# Mutating a minibinder against a Dabb family protein

A lysine projects from a helix of the target, a Dabb family protein from Oceanispirochaeta. It offers a binder two kinds of chemistry: a hydrocarbon stem to pack against and a charged tip to pair with. The 94-residue minibinder studied here began with contacts to both.

Target sequence: MIKHVVMWTLKDKTKAEELKKAIDSMKGKISSLTDIECGINYNENADCDLVLISMHKTRQDLDAYQVDPIHKEVGVLIGGSVSSRHAVDFEY

Starting binder sequence: SKLMAKRLAKNFKIFKEKKEELLKEYKNASPSEFIDKMFMVIKDKEVLRVVSNEMLRAVRKLPEGQTLSKMSNEDLVKMMENAFEKAIKEEASQ

All structures were predicted, and every outcome came from comparing computed interfaces rather than from measurement.

In the starting model, the binder's second and third helices met around this lysine, target Lys72. The third helix also covered target Ala64, Val67 and Pro69, and the following loop reached target Asp63. Residues around the start of the second helix engaged target Arg85, on a strand.

## Round 1: Glu33Asp/Ser52Thr/Asn53Tyr

Binder Glu33, in the second helix, lay against target Arg85. In the third helix, Ser52 rested on target Pro69, which Asn53 only grazed. Mutating all three greatly reduced predicted binding. No reliable binding arrangement emerged, so the loss could not be traced to any one mutation. The starting design remained the reference, the best design so far.

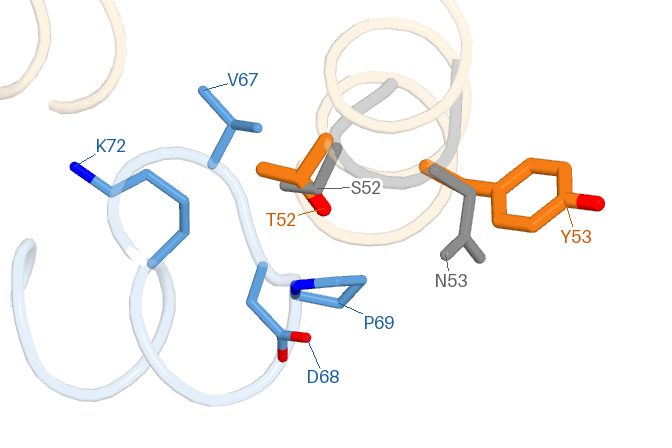
Ser52Thr and Asn53Tyr near target Pro69 and Lys72, with old side chains in gray, new ones in orange and target residues in blue. The close-ups each come from a single predicted structure, whose polar contacts are dashed; only those that persist from model to model count as bonds in the text.

## Round 2: Asp36Glu/Phe39Ile/Ser52Ile

In the binder's second helix, Asp36 formed a salt bridge with target Lys72 and Phe39 pressed against the same lysine, while Ser52 met target Pro69. The modelled interaction became far weaker with these mutations. The binder could not be placed with confidence, leaving no contacts to explain why.

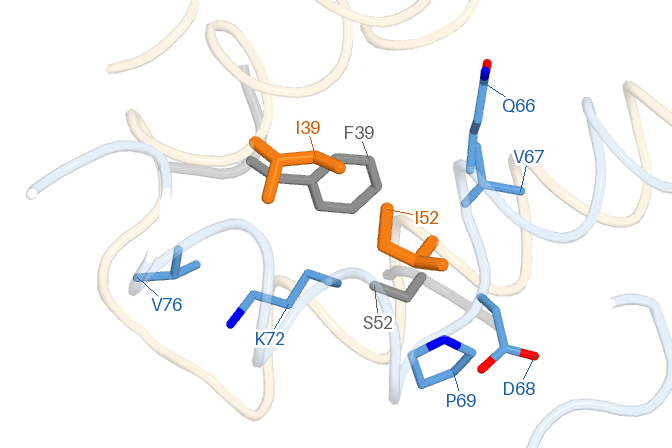
Ser52Ile and Phe39Ile beside target Val67, Pro69 and Lys72.

## Round 3: Val59Pro

Binder Val59, in the third helix, sat against target Asp63, Ala64 and Val67. The proline variant was expected to be a much weaker binder. Pro59 kept no steady hold on the target, although binder Ile35 now reached Lys72 and binder Thr67 reached Asp63. Proline lacks the amide hydrogen used in helical hydrogen bonds, so it probably distorted the helix as well as removing the valine's packing.

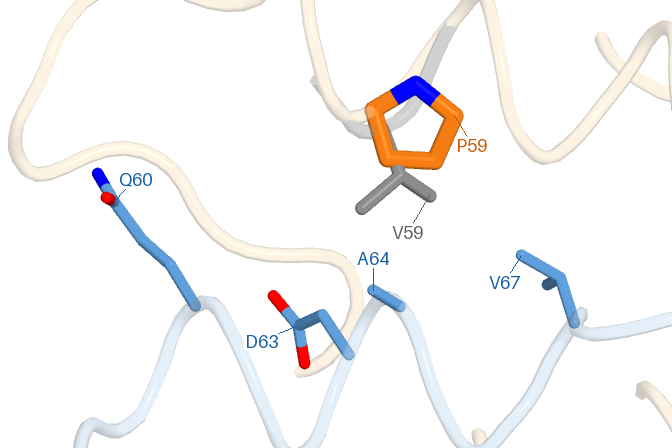
Val59Pro with target Gln60, Asp63, Ala64 and Val67.

## Round 4: Glu33Ala

This mutation removed the acidic group from binder Glu33, which leaned on target Arg85. Predicted binding was essentially unchanged, and the reference was kept. Ala33 still touched the arginine, suggesting that this contact needed neither a negative charge nor a long side chain.

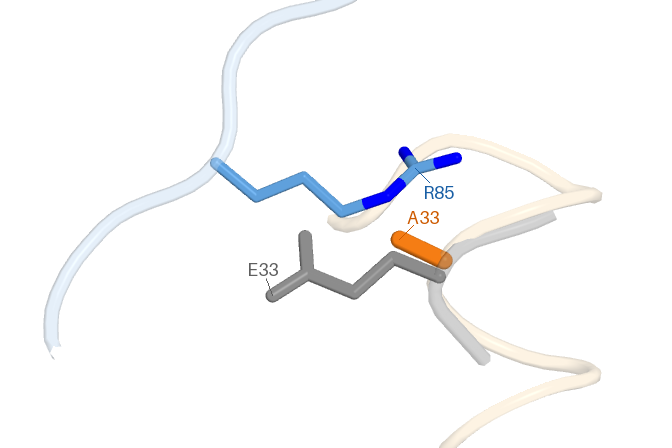
Glu33Ala next to target Arg85.

## Round 5: Phe39Leu/Ser52Pro/Thr67Asn

Binder Phe39 and Ser52 contacted target Lys72 and Pro69, respectively, while loop residue Thr67 brushed target Arg59 and Asp63. Together the mutations sharply reduced predicted binding, and no dependable model of the complex resulted. A proline within the third helix was a plausible cause, but its effect could not be separated from the others.

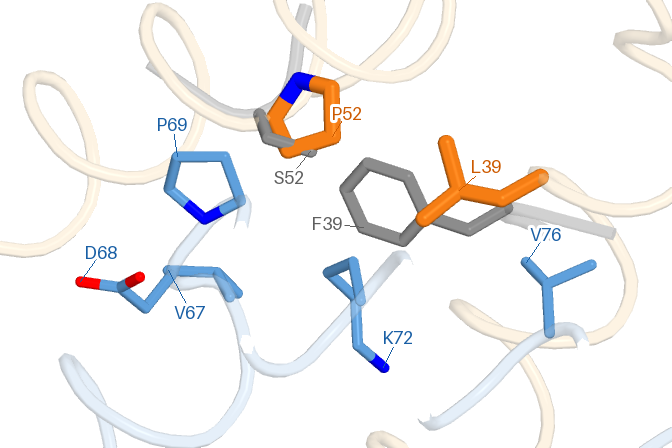
Ser52Pro and Phe39Leu near target Val67, Pro69 and Lys72.

## Round 6: Phe39Glu

The ring of binder Phe39, lying against target Lys72, was exchanged for an acidic side chain. The modelled interaction got much weaker. Glu39 both touched the lysine and formed a salt bridge with it, and binder Ser52 gained contact there too, but the bridge from binder Asp36 disappeared. The design had apparently traded one ion pair for another while giving up a broad hydrophobic surface.

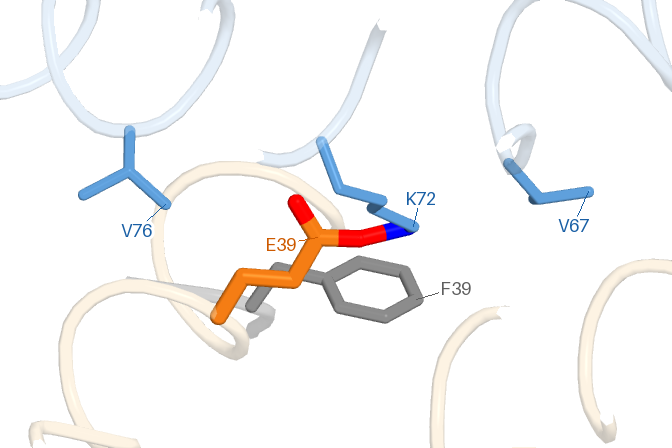
Phe39Glu with target Val67, Lys72 and Val76.

## Round 7: Glu33Val/Met55Phe/Leu56Ser

In the binder's third helix, Met55 covered target Val67 and Leu56 covered Ala64 and Val67; Glu33 adjoined target Arg85. A far weaker binder was predicted, and its position on the target was uncertain. Crowding at position 55 or lost hydrophobic contact at 56 might have contributed, though neither was tested alone.

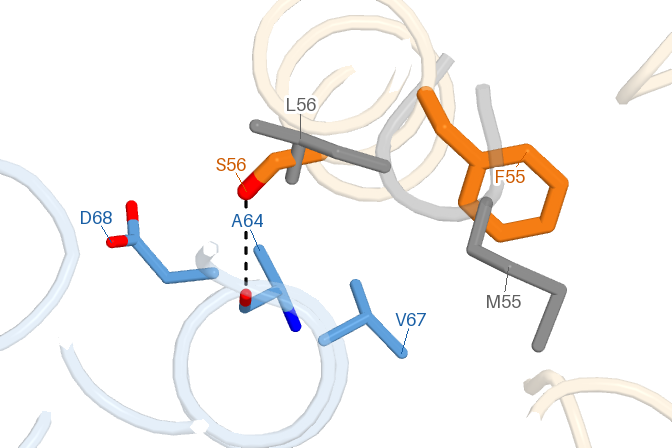
Leu56Ser and Met55Phe beside target Ala64, Val67 and Asp68.

## Round 8: Lys27Glu/Ser52Ala/Leu68Phe

Binder Lys27, in a loop, had no lasting target contact, and Ser52 rested on target Pro69. Leu68, in the loop after the third helix, lay against target Asp63 and made a backbone hydrogen bond to it. Predicted binding improved, and this design became the reference, carrying all three mutations forward.

Phe68 kept the Asp63 contacts and extended to target Val67, which binder Val59 relinquished. Ala52 stayed on Pro69, and Glu27 still had no steady partner. Binder Ser32 and Thr67 gained packing with target Gln66 and Arg59, respectively. The larger ring may have filled the interface better, and alanine favors helices more than serine does, but this round could not apportion the credit.

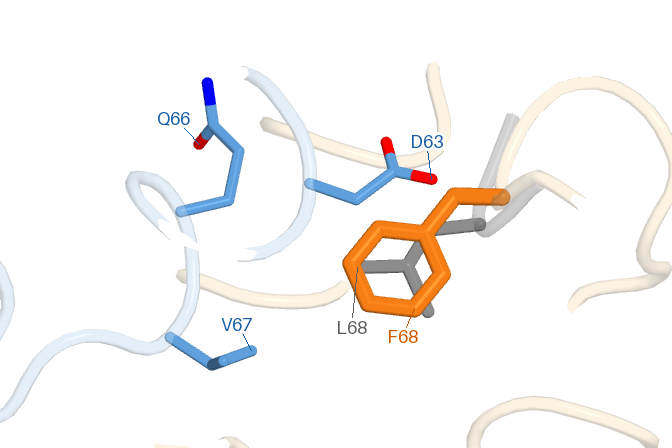
Leu68Phe with target Asp63, Gln66 and Val67.

## Round 9: Asp36Phe

Binder Asp36, the salt-bridge partner of target Lys72, became an aromatic residue. Relative to the new reference, predicted binding was reduced. Phe36 settled on target Gly79, which binder Met40 no longer touched. Packing from binder Ser32 to Gln66 and Glu33 to Arg85 also lapsed, although binder Leu62 gained a backbone hydrogen bond to target Gln60. The bulky ring seemed to have displaced its neighbors.

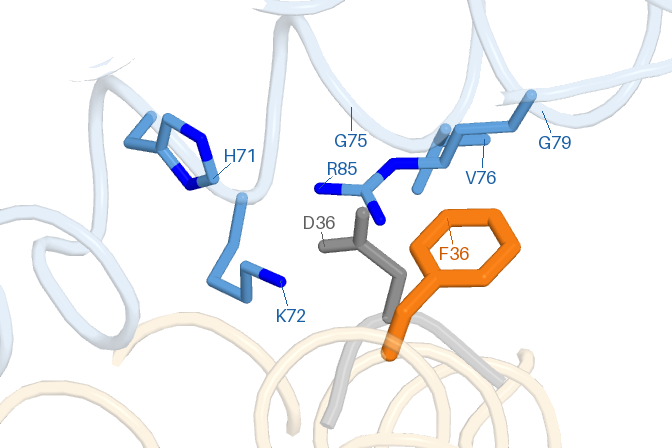
Asp36Phe among target Lys72, Gly75, Gly79 and Arg85.

## Round 10: Phe39Leu

Leucine replaced binder Phe39 against target Lys72, keeping the position hydrophobic. The modelled interaction weakened greatly. Leu39 still met the lysine, and binder Pro63 and Gln66 gained backbone hydrogen bonds to target Gln60, but binder Glu33 and Met40 lost their packing with Arg85 and Gly79. Taken with Phe39Glu, this suggested that the ring's size and flat shape mattered beyond simple hydrophobicity.

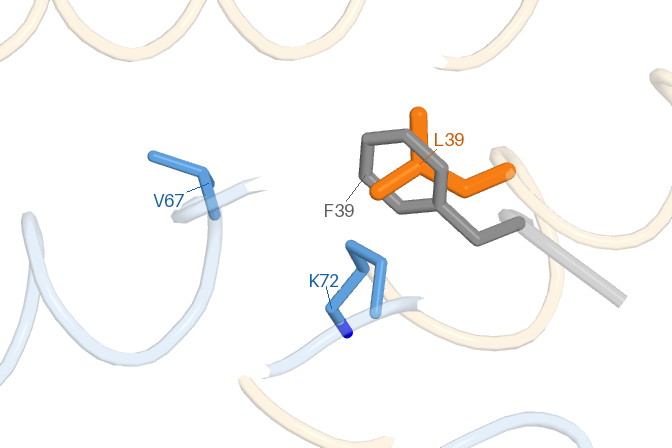
Phe39Leu beside target Val67 and Lys72.

## Round 11: Ile35Val

Binder Ile35, in the second helix, made only glancing contact with target Gln66, Val67 and Lys72. Shortening it to valine left predicted binding about the same, and the mutation was not retained. Val35 still skimmed Gln66 and Val67, while binder Phe39 gained contact with Val67, perhaps making up for the missing carbon.

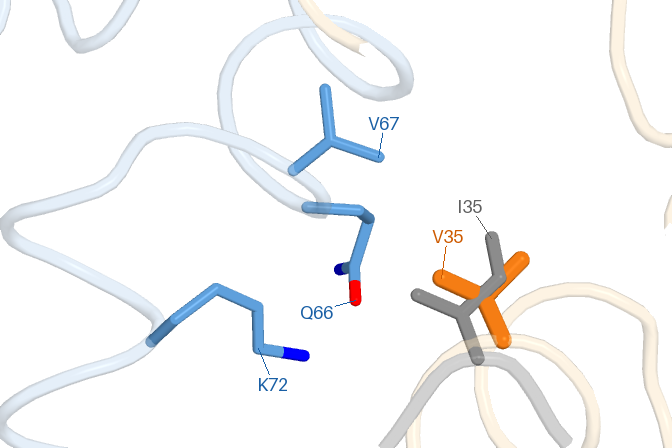
Ile35Val near target Gln66, Val67 and Lys72.

## Round 12: Phe68Ala

Binder Phe68, which spanned target Asp63 and Val67, was cut back to alanine. The result was expected to bind far more weakly. The backbone hydrogen bond to Asp63 survived, but the residue's packing vanished. Binder Val59 shifted from target Ala64 to Val67, and binder Ser32 and Thr67 lost their contacts with Gln66 and Arg59. This single mutation implied that the side chain at 68 supported the surrounding interface.

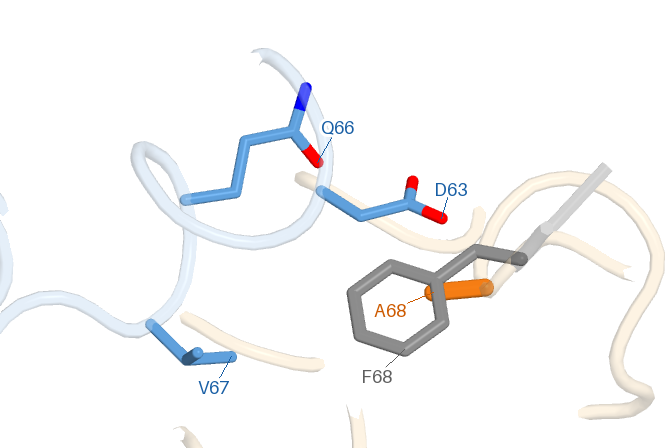
Phe68Ala with target Asp63, Gln66 and Val67.

## Round 13: Glu33Phe/Ala52Ser/Phe68Leu

Binder Glu33, beside target Arg85, became phenylalanine. Ala52, on target Pro69, and Phe68, on target Asp63 and Val67, reverted to their starting identities. The modelled interaction got weaker. Phe33 and Ser52 kept the same partners, but Leu68 held only Asp63, and the surrounding contacts changed as they had with Phe68Ala. This was consistent with a useful ring at 68, although the other mutations could have contributed.

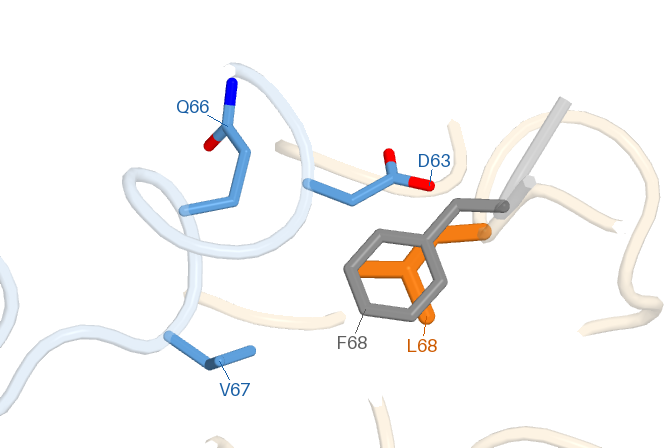
Phe68Leu beside target Asp63, Gln66 and Val67.

## Round 14: Leu48Tyr

Binder Leu48, in the third helix, flanked target Lys72. With tyrosine there, predicted binding fell steeply. Tyr48 contacted target Lys72 and Val76 and hydrogen-bonded to the lysine's backbone, yet binder Glu33 and Met40 lost their packing with Arg85 and Gly79. The large ring may have won its local contacts by prying the second helix out of position.

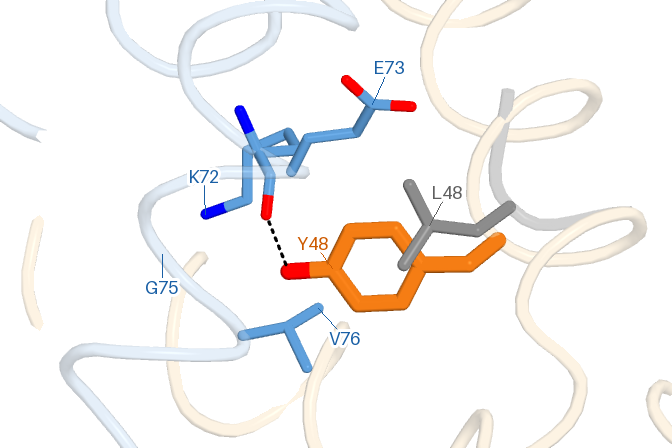
Leu48Tyr among target Lys72, Glu73, Gly75 and Val76.

## Round 15: Met40Gln/Phe68Leu/Asn82Lys

Binder Met40, in the second helix, lay over target Gly79, and Phe68 met target Asp63 and Val67. Asn82, in the fourth helix, had no steady target contact. This combination was expected to be a weaker binder. Gln40 scarcely reached Gly79, Leu68 lost Val67, binder Thr67 left Arg59, and Lys82 found no partner. Poorer hydrophobic packing at 40, 68 or both was the likely cause.

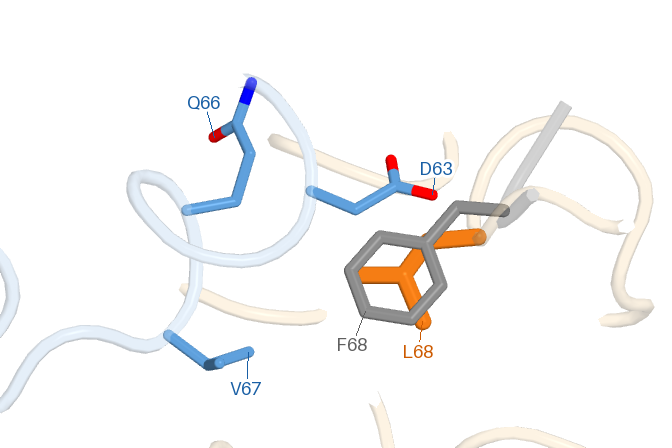
Phe68Leu near target Asp63, Gln66 and Val67.

## Round 16: Val59Ser

In the reference, binder Val59 rested on target Asp63 and Ala64 and made a backbone hydrogen bond to Gln60. Serine reduced predicted binding. Ser59 merely brushed Gln60, Ala64 and Val67, and binder Thr67 lost Arg59, though binder Asn53 gained contact with Pro69. As with proline, the replacement probably could not reproduce valine's snug nonpolar fit.

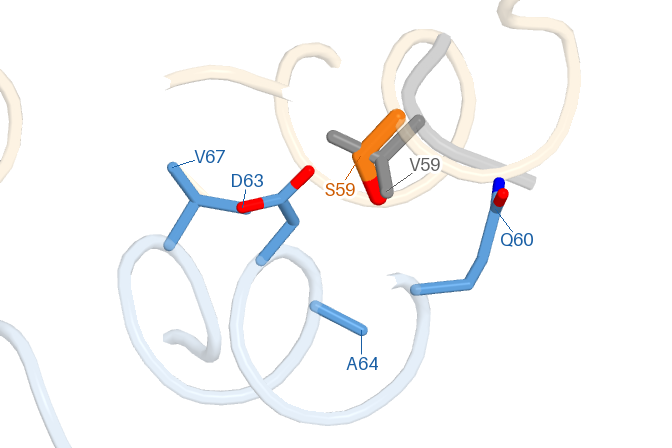
Val59Ser with target Gln60, Asp63, Ala64 and Val67.

## Round 17: Leu48Ser

Binder Leu48, against target Lys72, was replaced by a small polar residue. The modelled interaction got stronger, and the variant became the reference. Ser48 stayed against the lysine and added a hydrogen bond to it. Binder Asp36 gave up its salt bridge and settled on target Gly75, while binder Lys37 hydrogen-bonded to the backbone of target Gly79. In contrast to tyrosine, serine may have engaged the lysine while leaving room for the second helix to seat well.

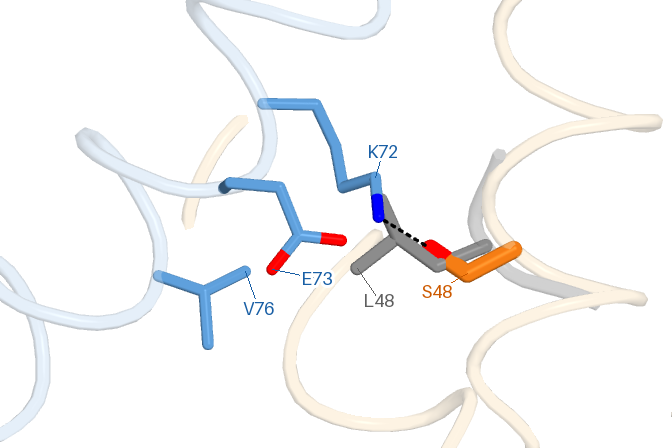
Leu48Ser beside target Lys72, Glu73 and Val76.

## The final design: Lys27Glu/Leu48Ser/Ser52Ala/Leu68Phe

The best design combined the mutations of rounds 8 and 17. Its interface was modelled with confidence, and it was expected to be a much stronger binder than the starting design.

Final binder sequence: SKLMAKRLAKNFKIFKEKKEELLKEYENASPSEFIDKMFMVIKDKEVSRVVANEMLRAVRKLPEGQTFSKMSNEDLVKMMENAFEKAIKEEASQ

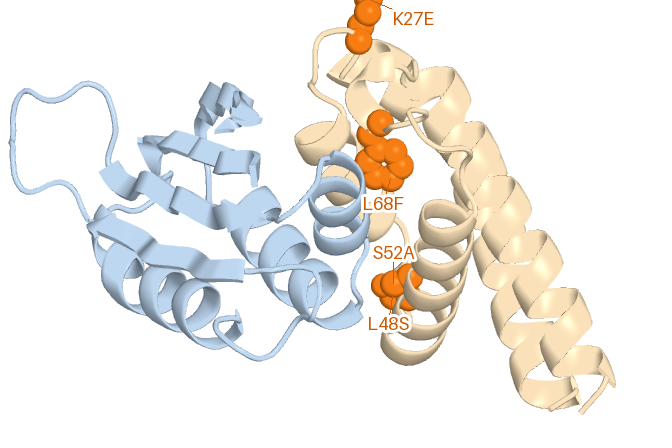
The whole final complex, with the target in pale blue, the binder in pale orange and side chains that differ from the start as orange spheres.

## What this target wants from a binder

Around target Lys72, the predictions favored an aromatic ring at binder position 39 and a small hydrogen-bonding side chain at 48. The salt bridge from binder Asp36 was dispensable in the best design.

Along target Asp63, Ala64 and Val67, they favored hydrophobic packing from binder Val59 and Phe68. Binder Met55 and Leu56 completed this patch, with Ala52 on target Pro69 and Met40 over target Val76 and Gly79, although none of these four positions was tested alone. Binder Ser30 and Ser32, never mutated, supplied hydrogen bonds to target Arg85, while positions 33 and 35 tolerated alanine and valine, respectively.

The predictions argued against bulky rings at binder positions 36 and 48, leucine or glutamate at 39, proline or serine at 59, and truncation at 68. They also gave little reward to new local contacts when packing elsewhere along the interface was lost in exchange for added bulk beside the lysine.